# Tuning a nanobody against a STAS domain

The target was a STAS domain-containing protein from Micromonosporaceae. The binding site spanned a strand near its N-terminus, a neighbouring helix and the adjoining loops.

Target sequence: MSDRREVAAVVVVTESFDGVAVYRWERVISDAVAQRPQRLTVDLRDSPLIDATAIGVLLCAHRQMISDGGRMELCGPSARVRRILRLARLDHVFEIVEGQAVDTVQG

Starting nanobody: EVQLVESGGGLVQPGRSLTLSCAASGSTIIGYLMGWYRQAPGKQRELVAAIKHPILIQADSVKGRFTISRDNAKNSIYLQMNSLRPEDTALYYCARMRGPNEPPEYWGQGTQVTVSS

Co-folded model of the target and the binder:
């Protein structure tokens, strides 16, 4: 009867997730959350740094995904980003996965 | 007018791979959500994967097996299909989407993929 399609969204962050770039990525992540996927993956494999504002963006997205009945995960954060998350006591908040790669876009 | 032309479908054995291509004309694909849908016999058309760099969308039924990509210079998107199963048998459509919860703006004519032993 009801045919539910289970979809996942992936946002590939291709620069440091800090400074003024955070505002652009906040919009991208918000658009992905608005799709109400069952799962949102924020792919950080090519994003070497994160700041406090970016962490806030991820926390808001995490909470919204849970509120919508889904979940969020972080893919492949750098050693520096993992350390920042651990020092902020957020390593138990975010599900961190090693890359099931969603292949990169070519230009 | 925007036209989407799919190619690359065919008959393949289970476990094999196939690459679908979609060439767009009449408009750039840059800045648009582009996607692949499929429709199996007797079923509704369903989204398989979509791309609007840096956002990728993918159905869980194809996770780890199908990869969407795009080539801006060729104004094309692709669907790499690995580890094909009989349940992947369907007519595959390229689409320019307004959003994943809205009907696509443009459709291609479709290319048939048949996975049979």
């Amino acid at each position: 009867m009801s045919d539910r399609r289970e979809v996942a969204a992936v946002v590939v962050v291709t620069e440091s997730f800090d400074g003024v770039a955070v505002y652009r990525w906040e919009r991208v992540i918000s658009d992905a959350v608005a799709q109400r996927p069952q799962r949102l993956t924020v792919d950080l494999r090519d994003s070497p740094l994160i700041d406090a504002t970016a962490i806030g963006v991820l926390l808001c997205a995490h909470r919204q995904m849970i509120s919508d009945g889904g979940r969020m995960e972080l893919c492949g954060p750098s050693a520096r980003v993992r350390r920042i998350l651990r020092l902020a006591r957020l390593d138990h908040v975010f599900e961190i996965v090693e890359g099931q790669a969603v292949d990169t876009v070519q230009g | 007018e925007v036209q989407l032309v799919e190619s690359g479908g065919g008959l393949v054995q289970p476990g094999r791979s196939l690459t679908l291509s979609c060439a767009a004309s009449g408009s750039t694909i840059i800045g648009y959500l582009m996607g692949w849908y499929r429709q199996a016999p007797g079923k509704q058309r369903e989204l398989v994967a979509a791309i609007k760099h840096p956002i990728l969308i993918q159905a869980d039924s194809v996770k780890g097996r199908f990869t969407i990509s795009r080539d801006n210079a060729k104004n094309s998107i692709y669907l790499q299909m690995n580890s094909l199963r009989p349940e992947d048998t369907a007519l595959y459509y390229c689409a320019r989407m307004r959003g994943p919860n809205e009907p696509p703006e443009y459709w291609g004519q479709g290319t048939q993929v048949t996975v049979s032993s």

All structures and binding effects were computed rather than measured. Numbering is sequential along each chain, not an antibody scheme, and residues belong to the nanobody unless labelled as the target's.

In the starting model, CDR2 lay along the target strand, with P54, L56 and Q58 making backbone hydrogen bonds to target V12, V10 and A8, respectively. Framework D60 continued the pairing at target E6, and P100 in CDR3 rested against target Q35.

## 1. Q58Y

Q58Y ranked higher than the start and became the current lead. Tyrosine kept the backbone bond to target A8. Nearby, K63 gained contact with target A8, while D60 met target V7 and lost its salt bridge to target R39. The benefit may therefore have been indirect.

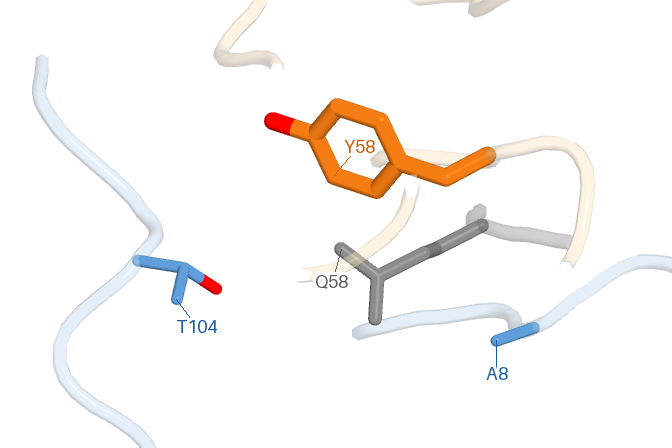
Q58Y beside target A8 and T104, with the old side chain gray, the new one orange and target residues blue. Dashes in these pictures mark polar contacts in a single prediction; the description keeps to bonds found in a majority of the models.

## 2. L56A+I57V

L56A+I57V ranked far lower than the current lead. L56 had packed against target V10 and I57 against target V7, but this candidate could not be placed reliably. Trimming both side chains may have removed too much hydrophobic surface.

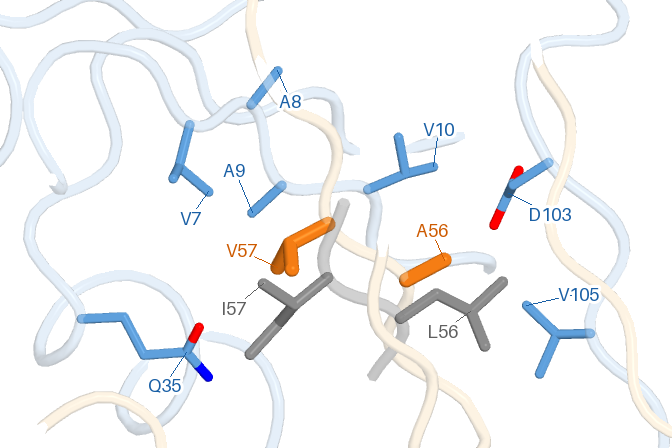
L56A+I57V with target V7, A8, A9 and V10.

## 3. I57W

I57W was predicted to improve binding greatly and was carried forward. Isoleucine had touched target V7, whereas tryptophan reached target A9 on the strand and A32 and Q35 on the helix. N101 also gained a hydrogen bond to target Q35. Bridging strand and helix probably helped.

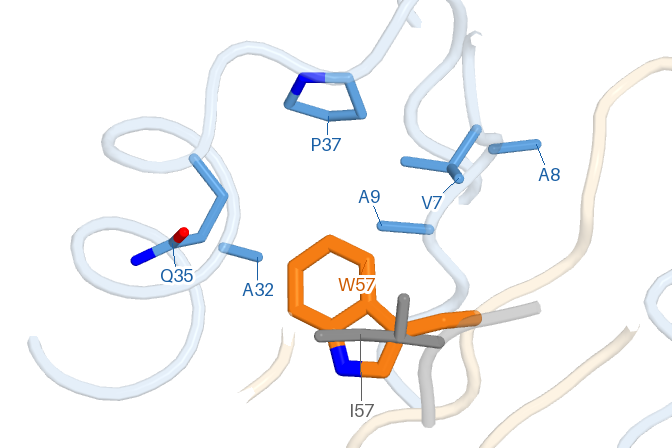
I57W among target V7, A9, A32 and Q35.

## 4. L56V+P100T

L56V+P100T was predicted to destabilize the complex severely. Valine kept leucine's contacts with target V10, and threonine replaced proline's packing against target Q35 with a backbone hydrogen bond. However, the nanobody shifted, breaking the bonds from P54 to target V12 and N101 to target Q35. Either mutation could have been responsible.

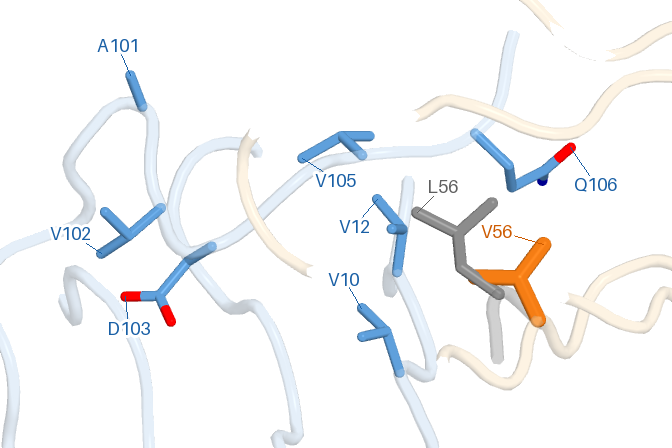
L56V near target V10 and V12.

## 5. P54A

P54A was expected to hurt considerably. Alanine preserved the backbone bond to target V12 and contact with target W25, but lost proline's contact with target V28. The bond from N101 to target Q35 also disappeared. In this background, those losses apparently went uncompensated.

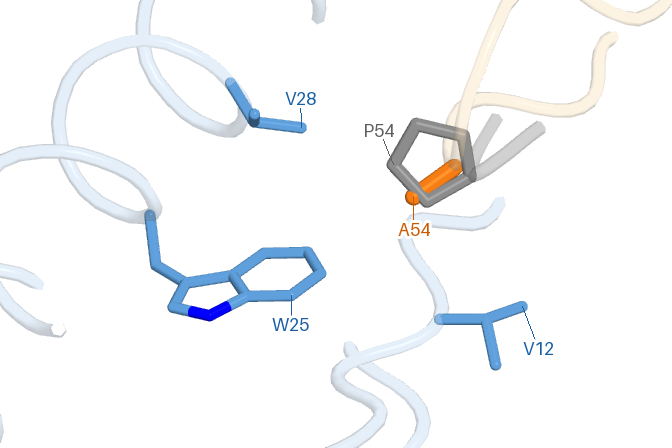
P54A facing target V12, W25 and V28.

## 6. W57Y+P100V

W57Y+P100V was predicted to be beneficial and became the current lead. Tyrosine retained target A9 and Q35, exchanging target A32 for V7. Valine, which has the backbone NH that proline lacks, both touched target Q35 and made a backbone hydrogen bond to it, although N101 lost its own bond there. I55 added contacts with target V11 and D31. The gain could not be assigned to either mutation alone.

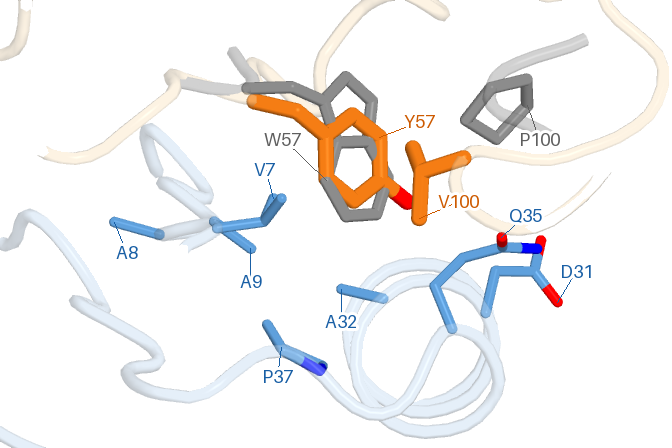
W57Y+P100V with target V7, A9, A32 and Q35.

## 7. I55D

I55D was predicted to be highly deleterious. Isoleucine had nestled against target V11, V28, D31 and A32, and with aspartate no dependable binding arrangement emerged. A negative charge probably suited neither this largely nonpolar patch nor the acidic target D31.

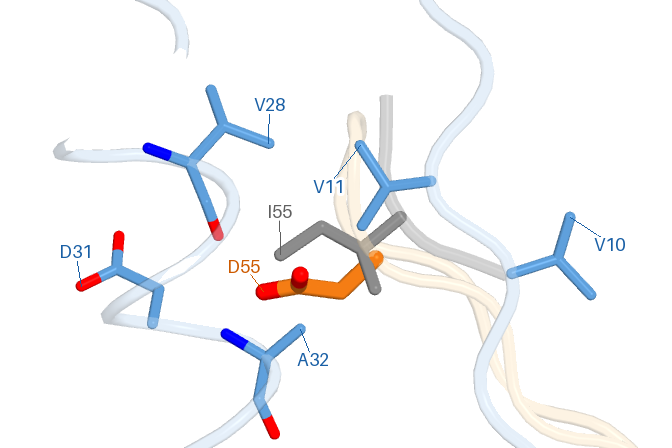
I55D laid onto the earlier design's pose, near target V11, V28, D31 and A32.

## 8. I55V+Y57F+N101D

I55V+Y57F+N101D ranked lower. Phenylalanine matched tyrosine's contacts, but V55 held only target V11. N101 had touched target R4 and bonded to the target Q35 backbone, whereas aspartate made no lasting contact. V100's bond to target Q35 and a salt bridge from D60 to target R39 also went. Weaker CDR3 anchoring was one plausible cause.

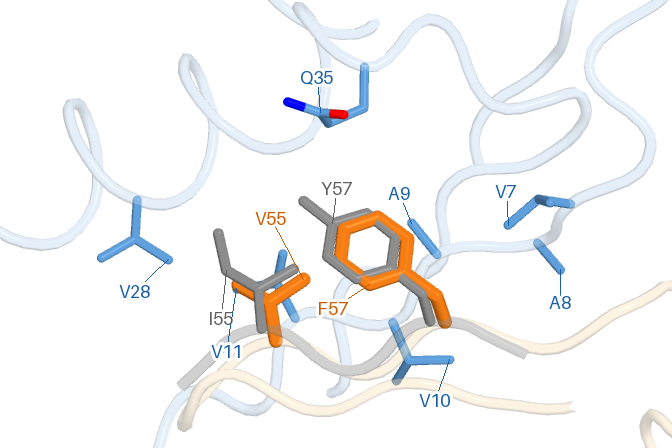
I55V and Y57F beside target V7, A9, V11, V28 and Q35.

## 9. I55T+L56I

I55T+L56I was predicted to be neutral, so the current lead stayed. I56 maintained the backbone bond to target V10, while T55 kept target V11 but let go of the helix. Those helix contacts thus appeared dispensable, at least in this pairing.

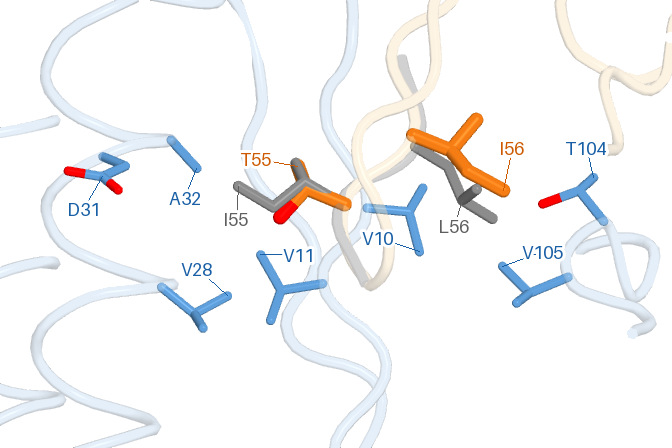
I55T+L56I with target V10, V11, V28 and D31.

## 10. G99H+V100L

G99H+V100L was predicted to impair binding. Histidine, like glycine, only grazed target Q35. Leucine still packed against that residue, but the hydrogen bonds to it from positions 100 and 101 were gone, suggesting that packing alone could not replace them.

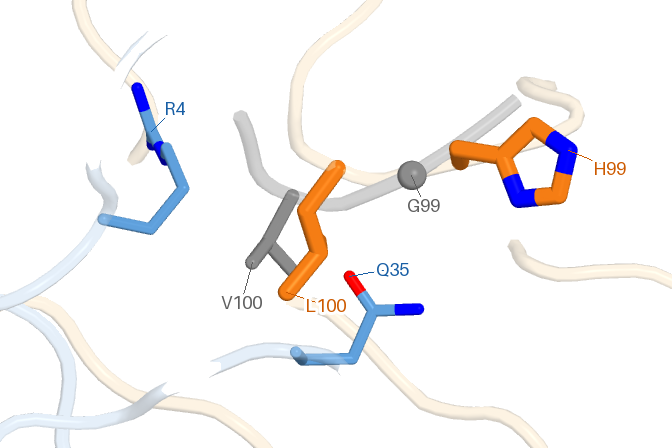
G99H+V100L near target R4 and Q35.

## 11. L56V+Y57E+V100L

L56V+Y57E+V100L ranked much lower. The replaced residues had engaged target V7, A9, V10 and Q35, and the candidate yielded no trustworthy complex. Charged glutamate may have been a poor match for nonpolar target V7 and A9, though the other mutations could also have contributed.

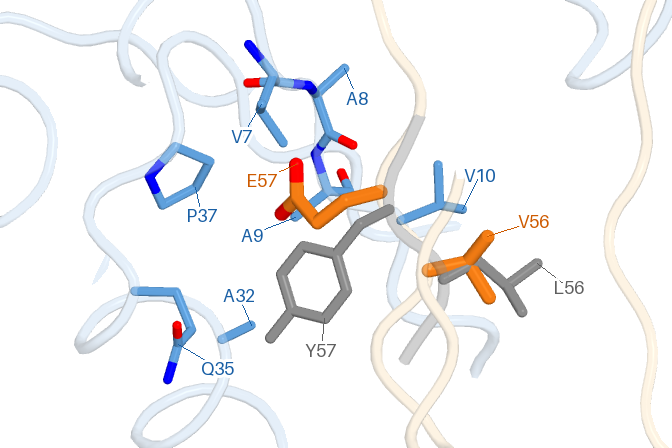
L56V and Y57E laid onto the earlier design's pose, with target V7, A9, V10 and Q35.

## 12. Y57F

Y57F ranked about level with the current lead and was not kept. Both rings lay against target V7, A9 and Q35, so the hydroxyl seemed unnecessary. This pointed to I55V or N101D as the likelier problem in candidate 8.

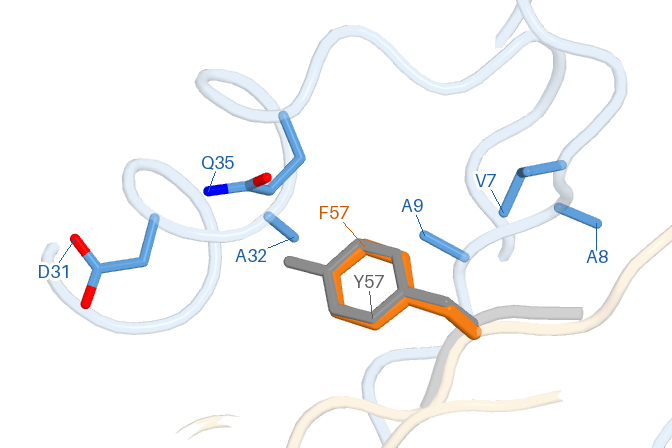
Y57F among target V7, A9 and Q35.

## 13. Y58L+V100Y

Y58L+V100Y was expected to hurt substantially. Leucine preserved the backbone bond to target A8. Y100 gave up valine's packing against target Q35, reached target V7 and bonded to the target Q35 backbone, while N101 lost its bond there. The bulky ring may have displaced its neighbour, and removing Y58 may also have been costly.

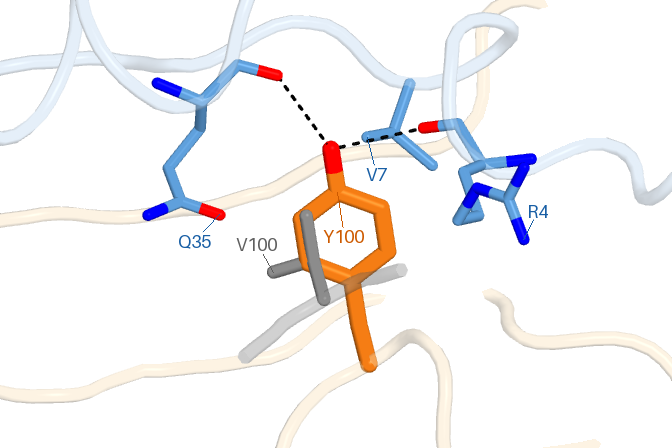
V100Y beside target R4, V7 and Q35.

## 14. H53G+P54A+Y57I

H53G+P54A+Y57I was predicted to stabilize the complex and became the current lead. Position 53 had no persistent target contact before or after. A54 lost target V28 but gained a backbone bond to target V12, and I57 matched tyrosine's contacts. K52 formed a salt bridge with target D31, and V100 reached target R5 and V7.

P54A alone had ranked far lower in an earlier background. Flexible glycine may have let the loop accommodate it, though no candidate isolated that effect.

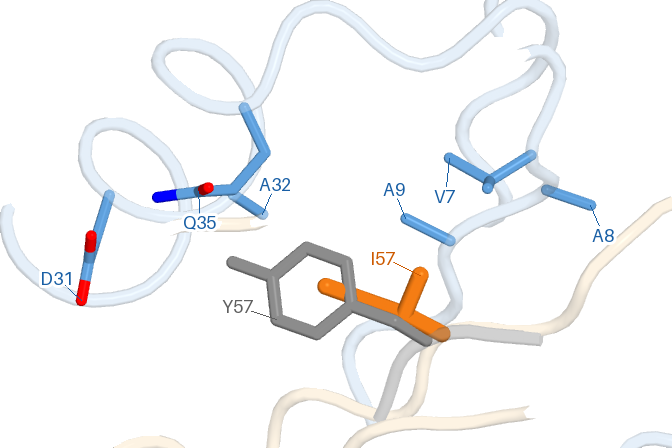
Y57I with target V7, A9 and Q35.

## 15. Y58P

Y58P was predicted to impair binding sharply. Tyrosine's backbone bond to target A8 dwindled to a glancing contact, and the nanobody moved, separating L47, I57 and K63 from target R5, V7 and A8, respectively. Proline cannot donate a backbone hydrogen bond, which likely disrupted the strand pairing.

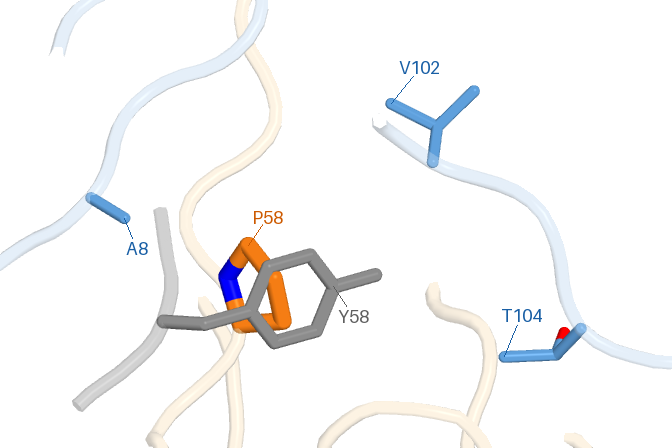
Y58P near target A8, V102 and T104.

## 16. L56V

L56V ranked lower and was set aside. Valine kept the backbone bond to target V10, but A54 lost its bond to target V12. Candidate 4 had lost the same bond, suggesting that shortening side chain 56 loosened the pairing nearby.

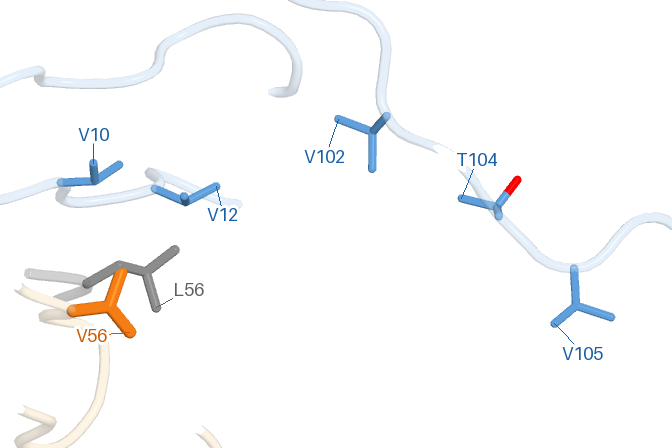
L56V alongside target V10, V12 and V102.

## What this target wants from a binder

Candidate 14 was the best overall, ranking far above the start with a confidently predicted interface. It carried H53G+P54A+Q58Y+P100V, with position 57 back at isoleucine.

Final nanobody: EVQLVESGGGLVQPGRSLTLSCAASGSTIIGYLMGWYRQAPGKQRELVAAIKGAILIYADSVKGRFTISRDNAKNSIYLQMNSLRPEDTALYYCARMRGVNEPPEYWGQGTQVTVSS

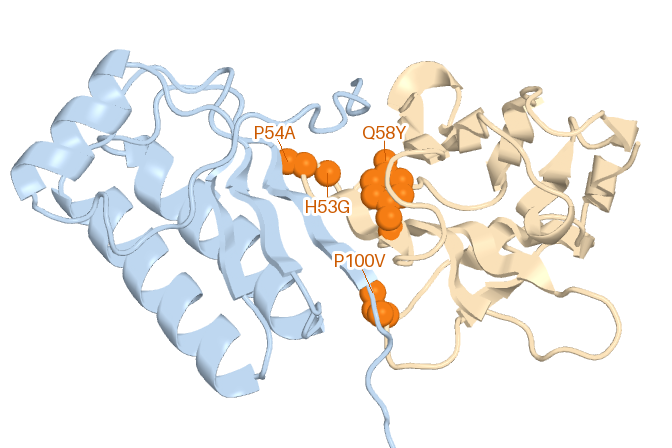
The final complex, with the target pale blue, the nanobody pale orange and side chains that differ from the start as orange spheres.

The predictions favored a CDR2 backbone paired with target V12, V10 and A8 through positions 54, 56 and 58. Leucine suited 56, with isoleucine tolerated alongside I55T, and tyrosine suited 58. Alanine at 54 was favored only in the combination that included G53 and I57.

They also favored an uncharged residue such as isoleucine at 55 and a hydrophobic or aromatic one at 57 that reached target A9 and Q35. In the best design, positively charged K52 paired with target D31, while V100 and N101 tied CDR3 to target R5 and Q35 through hydrogen bonds.

The predictions argued against aspartate at 55, a shorter side chain at 56 and proline at 58. Glutamate at 57, leucine, threonine or tyrosine at 100, and aspartate at 101 also looked risky, although each appeared only with other mutations.